Antibody Fv substitutions at a surface of ribosomal protein bS6

A binder to this site on the small ribosomal subunit protein bS6 from Chloroflexota faces mixed chemistry: exposed aliphatic and aromatic side chains lie on β-strands and an adjoining loop, among charged residues that are mostly basic. Covering the former means also accommodating the latter. All structures and binding outcomes described here are computed, not measured.

Target: MRSYELVFILQPELDDTAVEGLVEKVKGWITEAGGTVSKIDRWGKRRLAYPINKRREGQYILFDMNMPPAFSNELERNLRFQEQVMRFLIVNRD

Starting Fv: VH: QVQLVQSGAEVKKPGASVKVSCKAFGYTSTSKILHWVRQAPGQGLEWVGWIDLDDGDTNYAQKFQGRVTMTRDTSISTAYMELSRLRSDDTAVYYCARPVDDTSSFLIWGQGTMVTVSS VL: DIQMTQSPSSVSASVGDRVTIACRASESILFFLNWYQQRPGKAPQLLIYAASRLHSGVPSRFSGSGSGTDFTLTINSLQPEDFATYYCQQHLEAPLTFGGGTKLEIK

Co-folded model of the target and the binder:
């Protein structure tokens, strides 16, 4: 188990129900891998530094979490396949 | 692999305009955003703006709004930055830079173009 | 706009020394922070992205840390080629902003 921070940026058009559904889905992947999500911050809709997929805004979700290092590649793959996730970045805190 | 080659140094008088070019060689990154950054002599780095090379969309720092125009010519893989109504405090090295991916981490920089504004 | 403040503005050090450079953001930028090295007469070069990740080919004597508003670049065991100016830069939002720079000089 190692500590990570995850930022993922969702399409600005998603309503609160869709956002929460995706947050729970991502959390579920981490917990199913034996990890834990210790903190979830919802920064809400913010302007991007530059457009992503022609959108100038995105909805920012932050996780503080622990997971097996071997799972990090699969988590990235799963996030990459989510249409509603415009961008993500994972940083090791250890 | 990717290189950015800029046009040569320019000397201009106050009130004139300057157009700096930035030509890309090699394979493109996944990002289509090109940034312009300047550095006055002995000073730090200052972001001027970006251009989306795909559709020509732009975003300029407020300080330059109304005086800067960024364009591109995709047929020759070249971007341009034009700064009008030049003043002496526009004297700087002007860099073009591209991010590696979508991170805005400026990995690939042009060599810089010195623009000198003097009477 | 997010203001980036670097300290110190300059530092004198000897080969073999350990140097720490601080960067503070006026509001949280999470870990959306880059560090650049600029040698005299050259364009800046990326050292560190995402606050702590070394760019490919950067020597391991460089390290970055921090999240939120307070960030640090550390250079262990300075080499002659490390005497340059260092800049932090936030990339959370436009306008992209840089710290004022830290000039590292040989003592």
């Amino acid at each position: 188990m190692r500590s990570y921070e995850l930022v993922f940026i969702l399409q600005p058009e998603l309503d609160d129900t869709a956002v929460e559904g995706l947050v729970e889905k991502v959390k579920g992947w981490i917990t199913e891998a034996g990890g834990t999500v210790s903190k979830i911050d919802r920064w809400g809709k913010r302007r991007l530094a530059y457009p992503i997929n022609k959108r100038r805004e995105g909805q920012y979700i932050l996780f503080d979490m622990n997971m097996p290092p071997a799972f990090s590649n699969e988590l990235e793959r799963n996030l990459r396949f989510q249409e509603q996730v415009m961008r993500f970045l994972i940083v090791n805190r250890d | 692999q990717v290189q950015l080659v800029q046009s040569g140094a320019e000397v201009k008088k106050p009130g004139a305009s300057v157009k700096v070019s930035c030509k890309a060689f090699g394979y493109t990154s996944t990002s289509k955003i090109l940034h312009w950054v300047r550095q006055a002599p002995g000073q730090g780095l200052e972001w001027v703006g970006w251009i989306d090379l795909d559709d020509g969309d732009t975003n300029y720092a407020q300080k330059f709004q109304g005086r800067v125009t960024m364009t591109r010519d995709t047929s020759i893989s070249t971007a341009y930055m034009e700064l009008s109504r030049l003043r002496s405090d526009d004297t700087a090295v002007y860099y073009c830079a591209r991010p590696v991916d979508d991170t805005s981490s400026f990995l690939i920089w042009g060599q810089g173009t010195m623009v000198t504004v003097s009477s | 706009d997010i203001q980036m403040t670097q300290s110190p503005s300059s530092v004198s050090a000897s080969v073999g020394d350990r140097v720490t450079i601080a960067c503070r953001a006026s509001e949280s930028i999470l870990f959306f922070l880059n560090w650049y090295q600029q040698r005299p007469g050259k364009a800046p070069q990326l050292l560190i992205y995402a606050a702590s990740r070394l760019h490919s080919g950067v020597p391991s004597r460089f390290s970055g840390s921090g999240s939120g508003t307070d960030f640090t670049l550390t250079i262990n065991s300075l080499q002659p080629e490390d005497f340059a100016t260092y800049y932090c830069q936030q990339h959370l939002e436009a306008p992209l902003t840089f710290g004022g720079g830290t000039k590292l000089e040989i003592k």

Numbering is sequential along each chain rather than by an antibody scheme. Binder residues carry the prefix VH or VL; unprefixed residues belong to the target. Each variant is compared with the parent sequence, the best design up to that point.

(1) VH T103N, VL L30I and VL S52R alter residues that respectively hydrogen-bond to Y50 through the backbone, pack against W43 and graze V91. Predicted affinity rises, and this variant becomes the parent sequence. VH N103 bonds to the F88 backbone, VL I30 additionally reaches L62, and VL R52 pairs with E5 and bonds to the N92 backbone. Fuller engagement of the strands probably helps, although no single substitution can be credited.

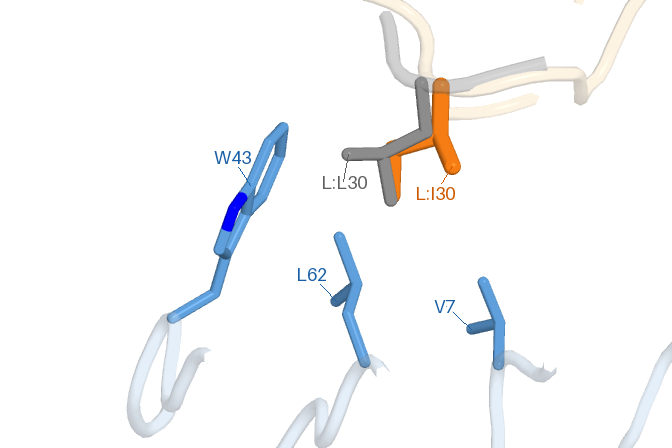
VL L30I beside V7, W43 and L62, with the old side chain gray, the new one orange and target residues blue. Only one of the repeated predictions is pictured each time, with dashes for its possible hydrogen bonds; the description keeps to bonds found in a majority of the models.

(2) VH S105G changes a CDR-H3 serine that brushes R87, and VL L92V shortens a CDR-L3 leucine resting on Y60. Predicted affinity is essentially unchanged, and neither is kept. The glycine has no persistent contact, while the valine retains Y60 and adds a backbone hydrogen bond to it, which may explain the tolerance.

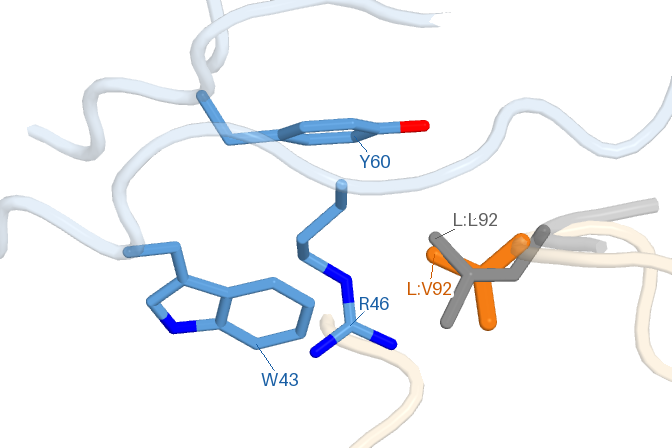
VL L92V with W43, R46 and Y60.

(3) VH I33 lies against Y50 and P51, and VH D102 against I52. With VH I33V and VH D102V, the variant performs comparably in silico and is set aside. Both valines preserve that packing, and VH V102 adds backbone bonds to Y50 and R87, without evident net benefit.

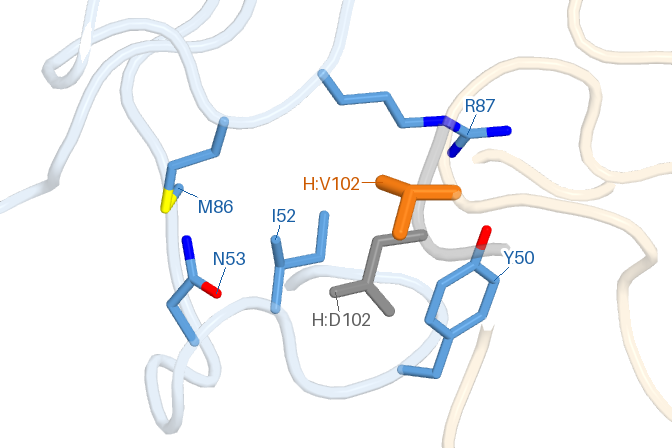
VH D102V near Y50, I52 and R87.

(4) VL F31V removes a CDR-L1 ring spanning E5, V7, L89 and V91, while VL A94Q extends a residue touching A49. Predicted binding holds about level, so the parent sequence stands. The valine keeps only V91, and the glutamine adds a main-chain bond with L48. Either the ring is dispensable or the changes offset each other.

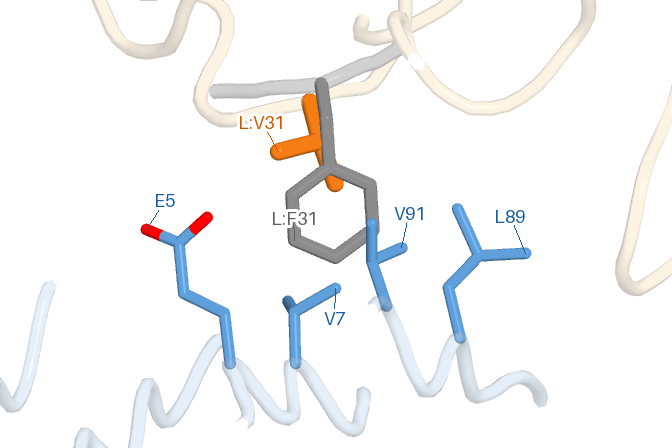
VL F31V with E5, V7, L89 and V91.

(5) VL F31V removes the same ring, now alongside VL R53K, whose CDR-L2 arginine pairs with E76, bonds to the I90 backbone and contacts V91. The combination is predicted to strengthen binding and becomes the parent sequence. The lysine keeps I90 and V91 but releases E76, and the valine again meets only V91. These diminished contacts do not explain the gain.

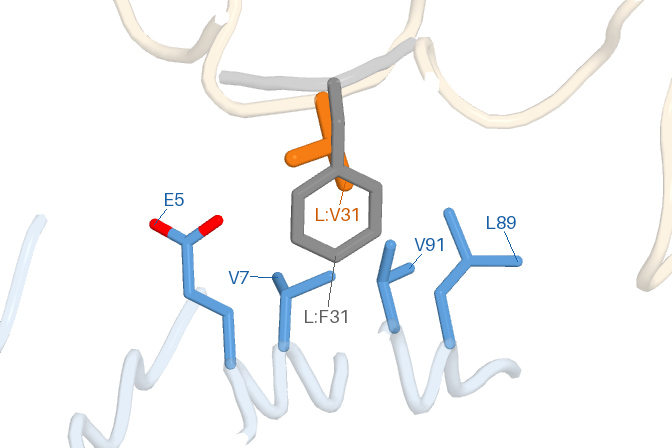
VL F31V against the strand residues E5, V7, L89 and V91.

(6) VL L92V and VL E93S replace the leucine on Y60 and the glutamate paired with R46. Predicted affinity falls. The valine still covers Y60, but the serine only skims R47, L48 and A49. Because VL L92V is tolerated in variant 2, the missing salt bridge is the likelier cause.

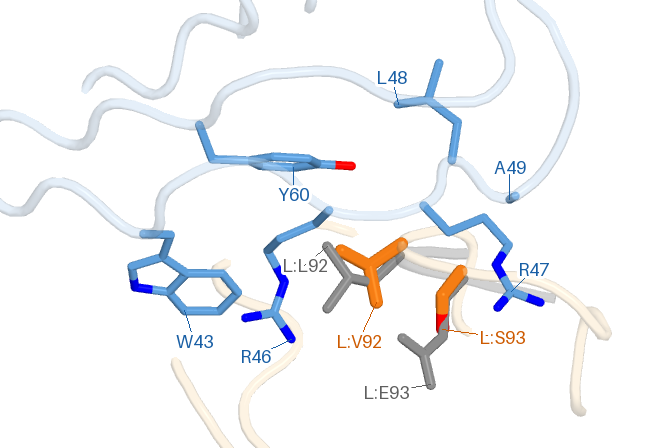
VL L92V and VL E93S near R46, R47, A49 and Y60.

(7) VH I33D puts a carboxylate where isoleucine contacts Y50 and P51, and VL F32V replaces a ring touching V7, Y60, R87 and L89. The variant underperforms markedly in silico. The aspartate keeps only Y50, the valine scarcely reaches L89, and VH W50 loses its hydrogen bond to the A49 backbone. Reduced nonpolar cover on both loop and strands plausibly accounts for this.

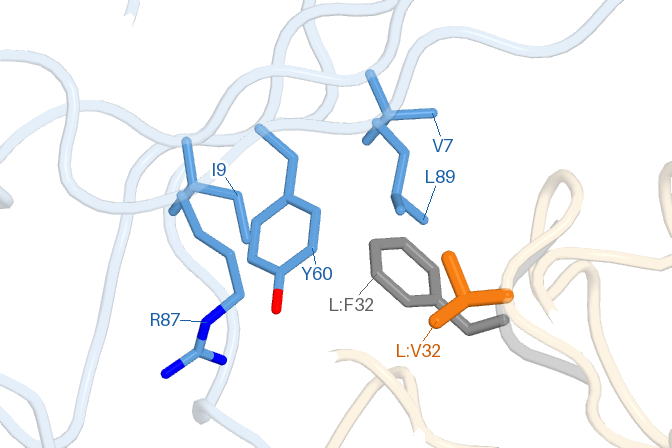
VL F32V among V7, I9, Y60, R87 and L89.

(8) VH D102V, VL L92V and VL A94S affect a backbone bond to R87, packing on Y60 and packing on A49, respectively. Predicted affinity falls sharply. Those contacts survive, and the serine gains backbone bonds to R47 and L48. Loss of the bond between VH W50 and A49 may contribute, but the size of the drop is unexplained.

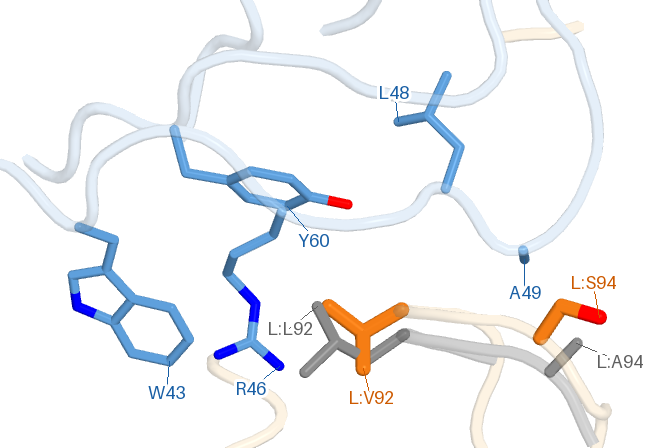
VL L92V and VL A94S with R46, L48, A49 and Y60.

(9) VL K53R returns arginine to the position contacting I90 and V91, and VL A94S adds a hydroxyl beside A49. The pair is predicted to weaken binding. The E76 salt bridge reappears and A49 remains covered, so the contacts offer no clear reason, though the result agrees with variant 5 in suggesting a preference for lysine.

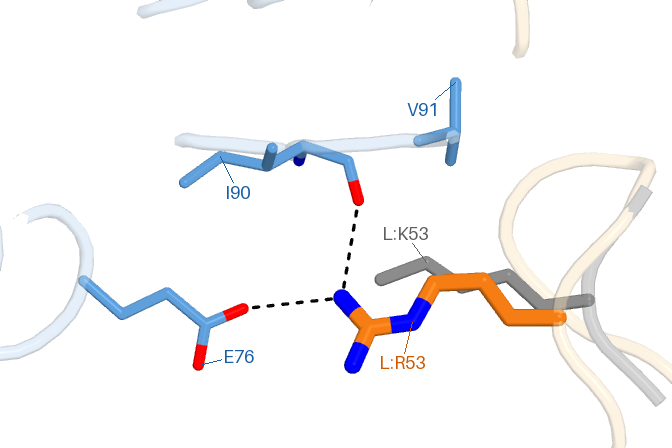
VL K53R beside E76, I90 and V91.

(10) VH D54P, VL S28D and VL L92T replace residues that respectively pair with K54, touch W43 and rest on Y60. The variant underperforms in silico. VL D28 retains W43, but the proline disengages, the threonine exchanges Y60 for a main-chain bond with A49, and VL E93 parts from R46. The lost ion pairs and packing may all contribute.

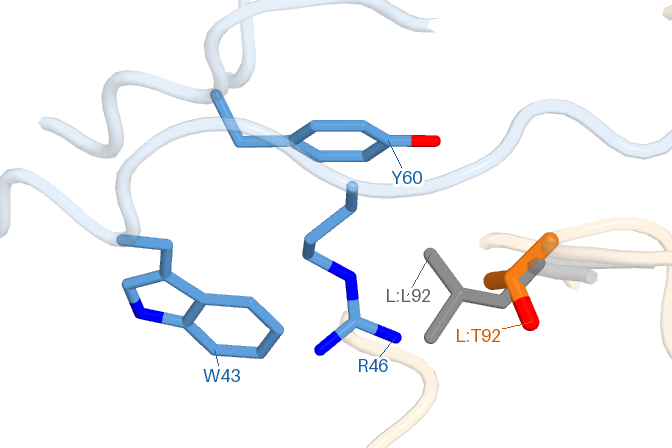
VL L92T with W43, R46 and Y60.

(11) VH W50V removes the CDR-H2 indole that bonds to A49 and lies against Y50 and P51; VH D102Q changes a residue whose backbone bonds to R87. Predicted affinity falls. The valine reaches only Y50, the glutamine makes glancing contacts, and VH D52 and VH D54 separate from K54. The indole may help position this target loop.

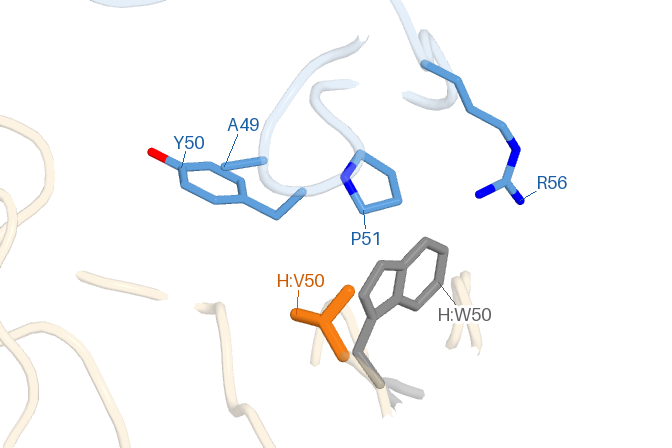
VH W50V near A49, Y50, P51 and R56.

(12) VL V31Y and VL A94M enlarge the residues touching V91 and A49. Together they are predicted to weaken binding. The tyrosine bonds to the backbones of E5, V7 and L89, and the methionine's main chain bonds with L48. However, VH W50 loses A49 and Y50, and VL S28 loses W43, suggesting that local gains disturb the fit elsewhere.

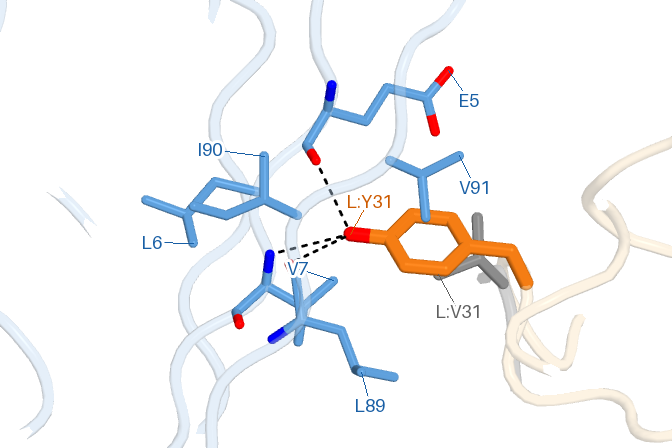
VL V31Y with E5, V7, L89 and V91.

(13) VH D55Y, VL L92P and VL L96V alter a salt bridge to K54, packing on Y60 and a faint contact with A49. Predicted affinity falls steeply. The tyrosine lies against K54, which also loses its pairing with VH D52 and VH D54. The proline leaves Y60 for the A49 backbone, while the valine remains peripheral. Dismantling the acidic cluster around K54 is probably costly.

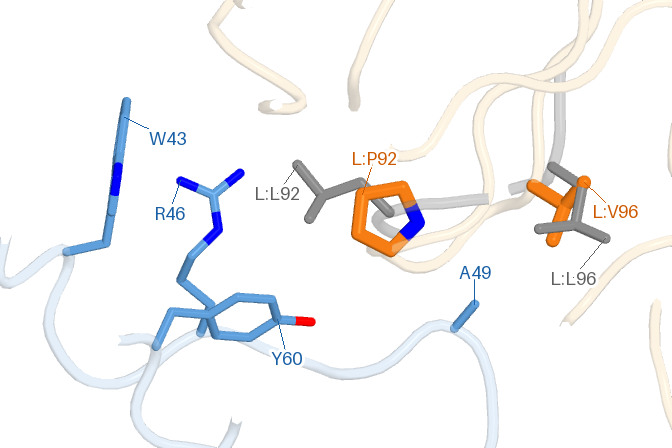
VL L92P and VL L96V near W43, R46, A49 and Y60.

(14) VH W50F, VL K53S and VL E93V replace the side chains bonded to the A49 backbone, the I90 backbone and R46. The variant underperforms by a wide margin in silico. Phenylalanine preserves packing on Y50 and P51 but lacks the indole NH, and all three polar interactions disappear, a likely collective cause.

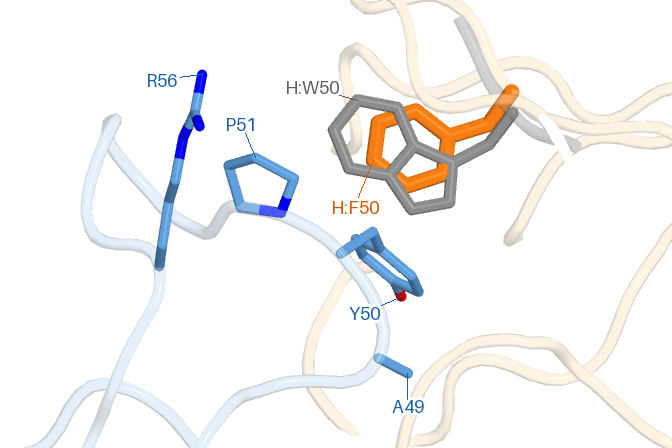
VH W50F beside A49, Y50, P51 and R56.

(15) VH D57S removes the charge paired with R56, while VL L92D introduces one where leucine meets Y60. This is predicted to weaken binding greatly. The aspartate pairs with R46 and hydrogen-bonds to Y60 and A49, but the serine has no lasting partner and VH W50 loses A49. The new polar contacts apparently cannot repay these losses and the cost of desolvating a carboxylate.

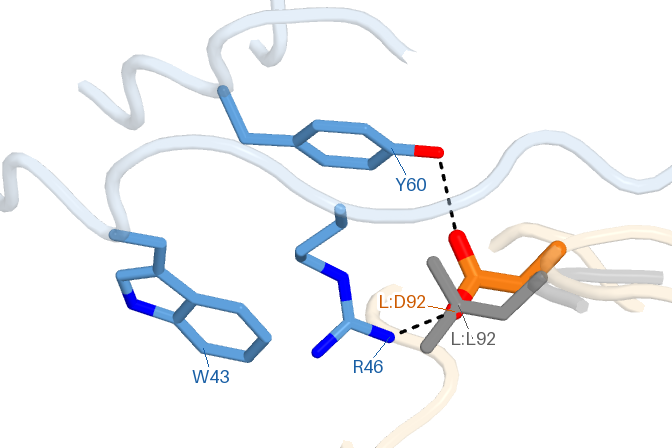
VL L92D with W43, R46 and Y60.

(16) VL V31F restores a ring where valine touches V91, and VL R52V replaces the arginine engaging E5, V91 and N92. Predicted affinity stays about the same, and the parent sequence is retained. The ring regains E5, V7 and L89, whereas VL V52 keeps only V91. The effects may cancel, or both may be small.

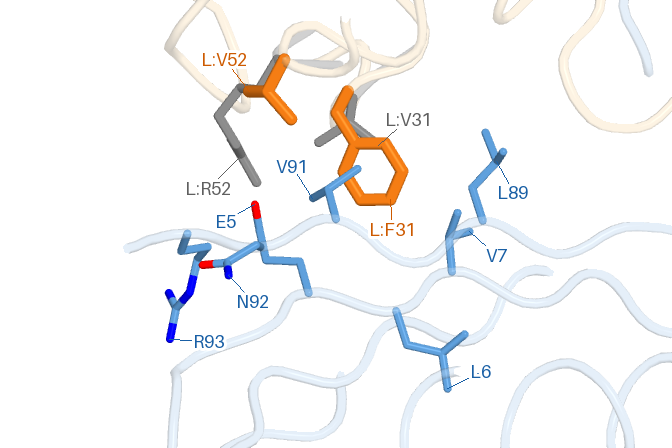
VL V31F and VL R52V near E5, V7, L89, V91 and N92.

(17) VH S105W enlarges the serine grazing R87, and VL L92A truncates the leucine on Y60. The variant underperforms in silico. The tryptophan spreads over I9, R87, F88 and L89, but the alanine holds Y60 only through its backbone, and VH W50 loses A49. The added bulk may shift the binder, or simply fail to replace the leucine's packing.

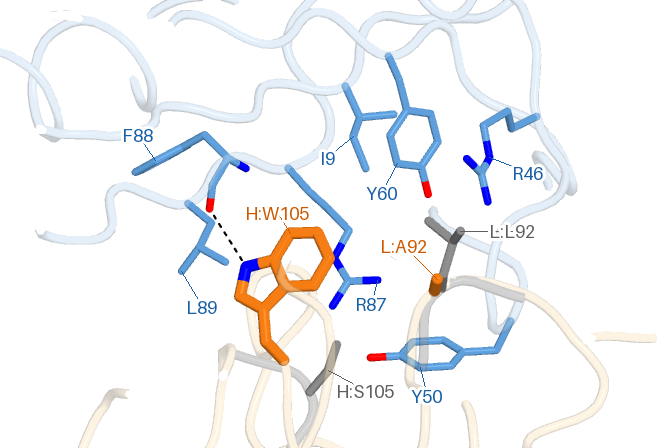
VL L92A and VH S105W with I9, Y60, R87, F88 and L89.

(18) VH P99R replaces a CDR-H3 proline in slight contact with Y50, and VL E93Y replaces the partner of R46. Predicted affinity falls substantially. The arginine bonds to Y50 but approaches R87, the tyrosine rests on R47, and VH W50 loses A49. Charge repulsion probably compounds the missing salt bridge.

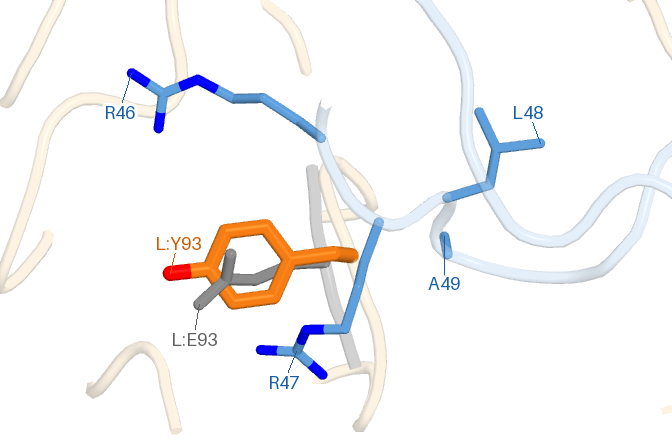
VL E93Y beside R46, R47, L48 and A49.

The best design overall is variant 5, which carries VH T103N, VL L30I, VL F31V, VL S52R and VL R53K. It outperforms the starting Fv in silico, and its interface is modelled with confidence.

Final Fv: VH: QVQLVQSGAEVKKPGASVKVSCKAFGYTSTSKILHWVRQAPGQGLEWVGWIDLDDGDTNYAQKFQGRVTMTRDTSISTAYMELSRLRSDDTAVYYCARPVDDNSSFLIWGQGTMVTVSS VL: DIQMTQSPSSVSASVGDRVTIACRASESIIVFLNWYQQRPGKAPQLLIYAARKLHSGVPSRFSGSGSGTDFTLTINSLQPEDFATYYCQQHLEAPLTFGGGTKLEIK

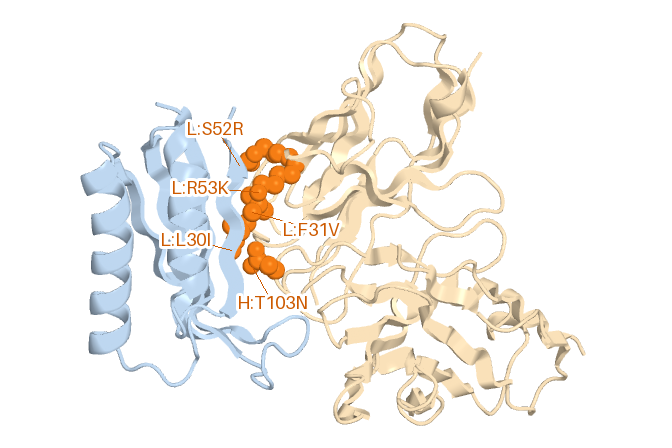
The final complex, with the target pale blue, the binder pale orange and side chains that differ from the start as orange spheres.

Because substitutions are always combined, preferences at individual positions remain inferences. The predictions favor acidic partners for the target's basic residues: VH D52, VH D54 and VH D55 around K54, VH D57 at R56, and VL E93 at R46. They also favor nonpolar cover, with VH I33 and VH W50 on Y50 and P51, and VL I30, VL F32 and VL L92 across the strands. The hydrogen bond from VH W50 to A49 appears valuable, since every variant lacking it underperforms in silico.

The favored design also reaches the target backbone at F88, N92 and I90 through polar side chains, namely VH N103, VL R52 and VL K53, while VL position 31 accommodates valine or phenylalanine. The predictions disfavor removing the acidic partners, shrinking VH W50 or VL F32, placing carboxylates at the nonpolar positions, and bringing positive charge near R87. They likewise disfavor bulky additions whose new contacts come at the expense of established ones.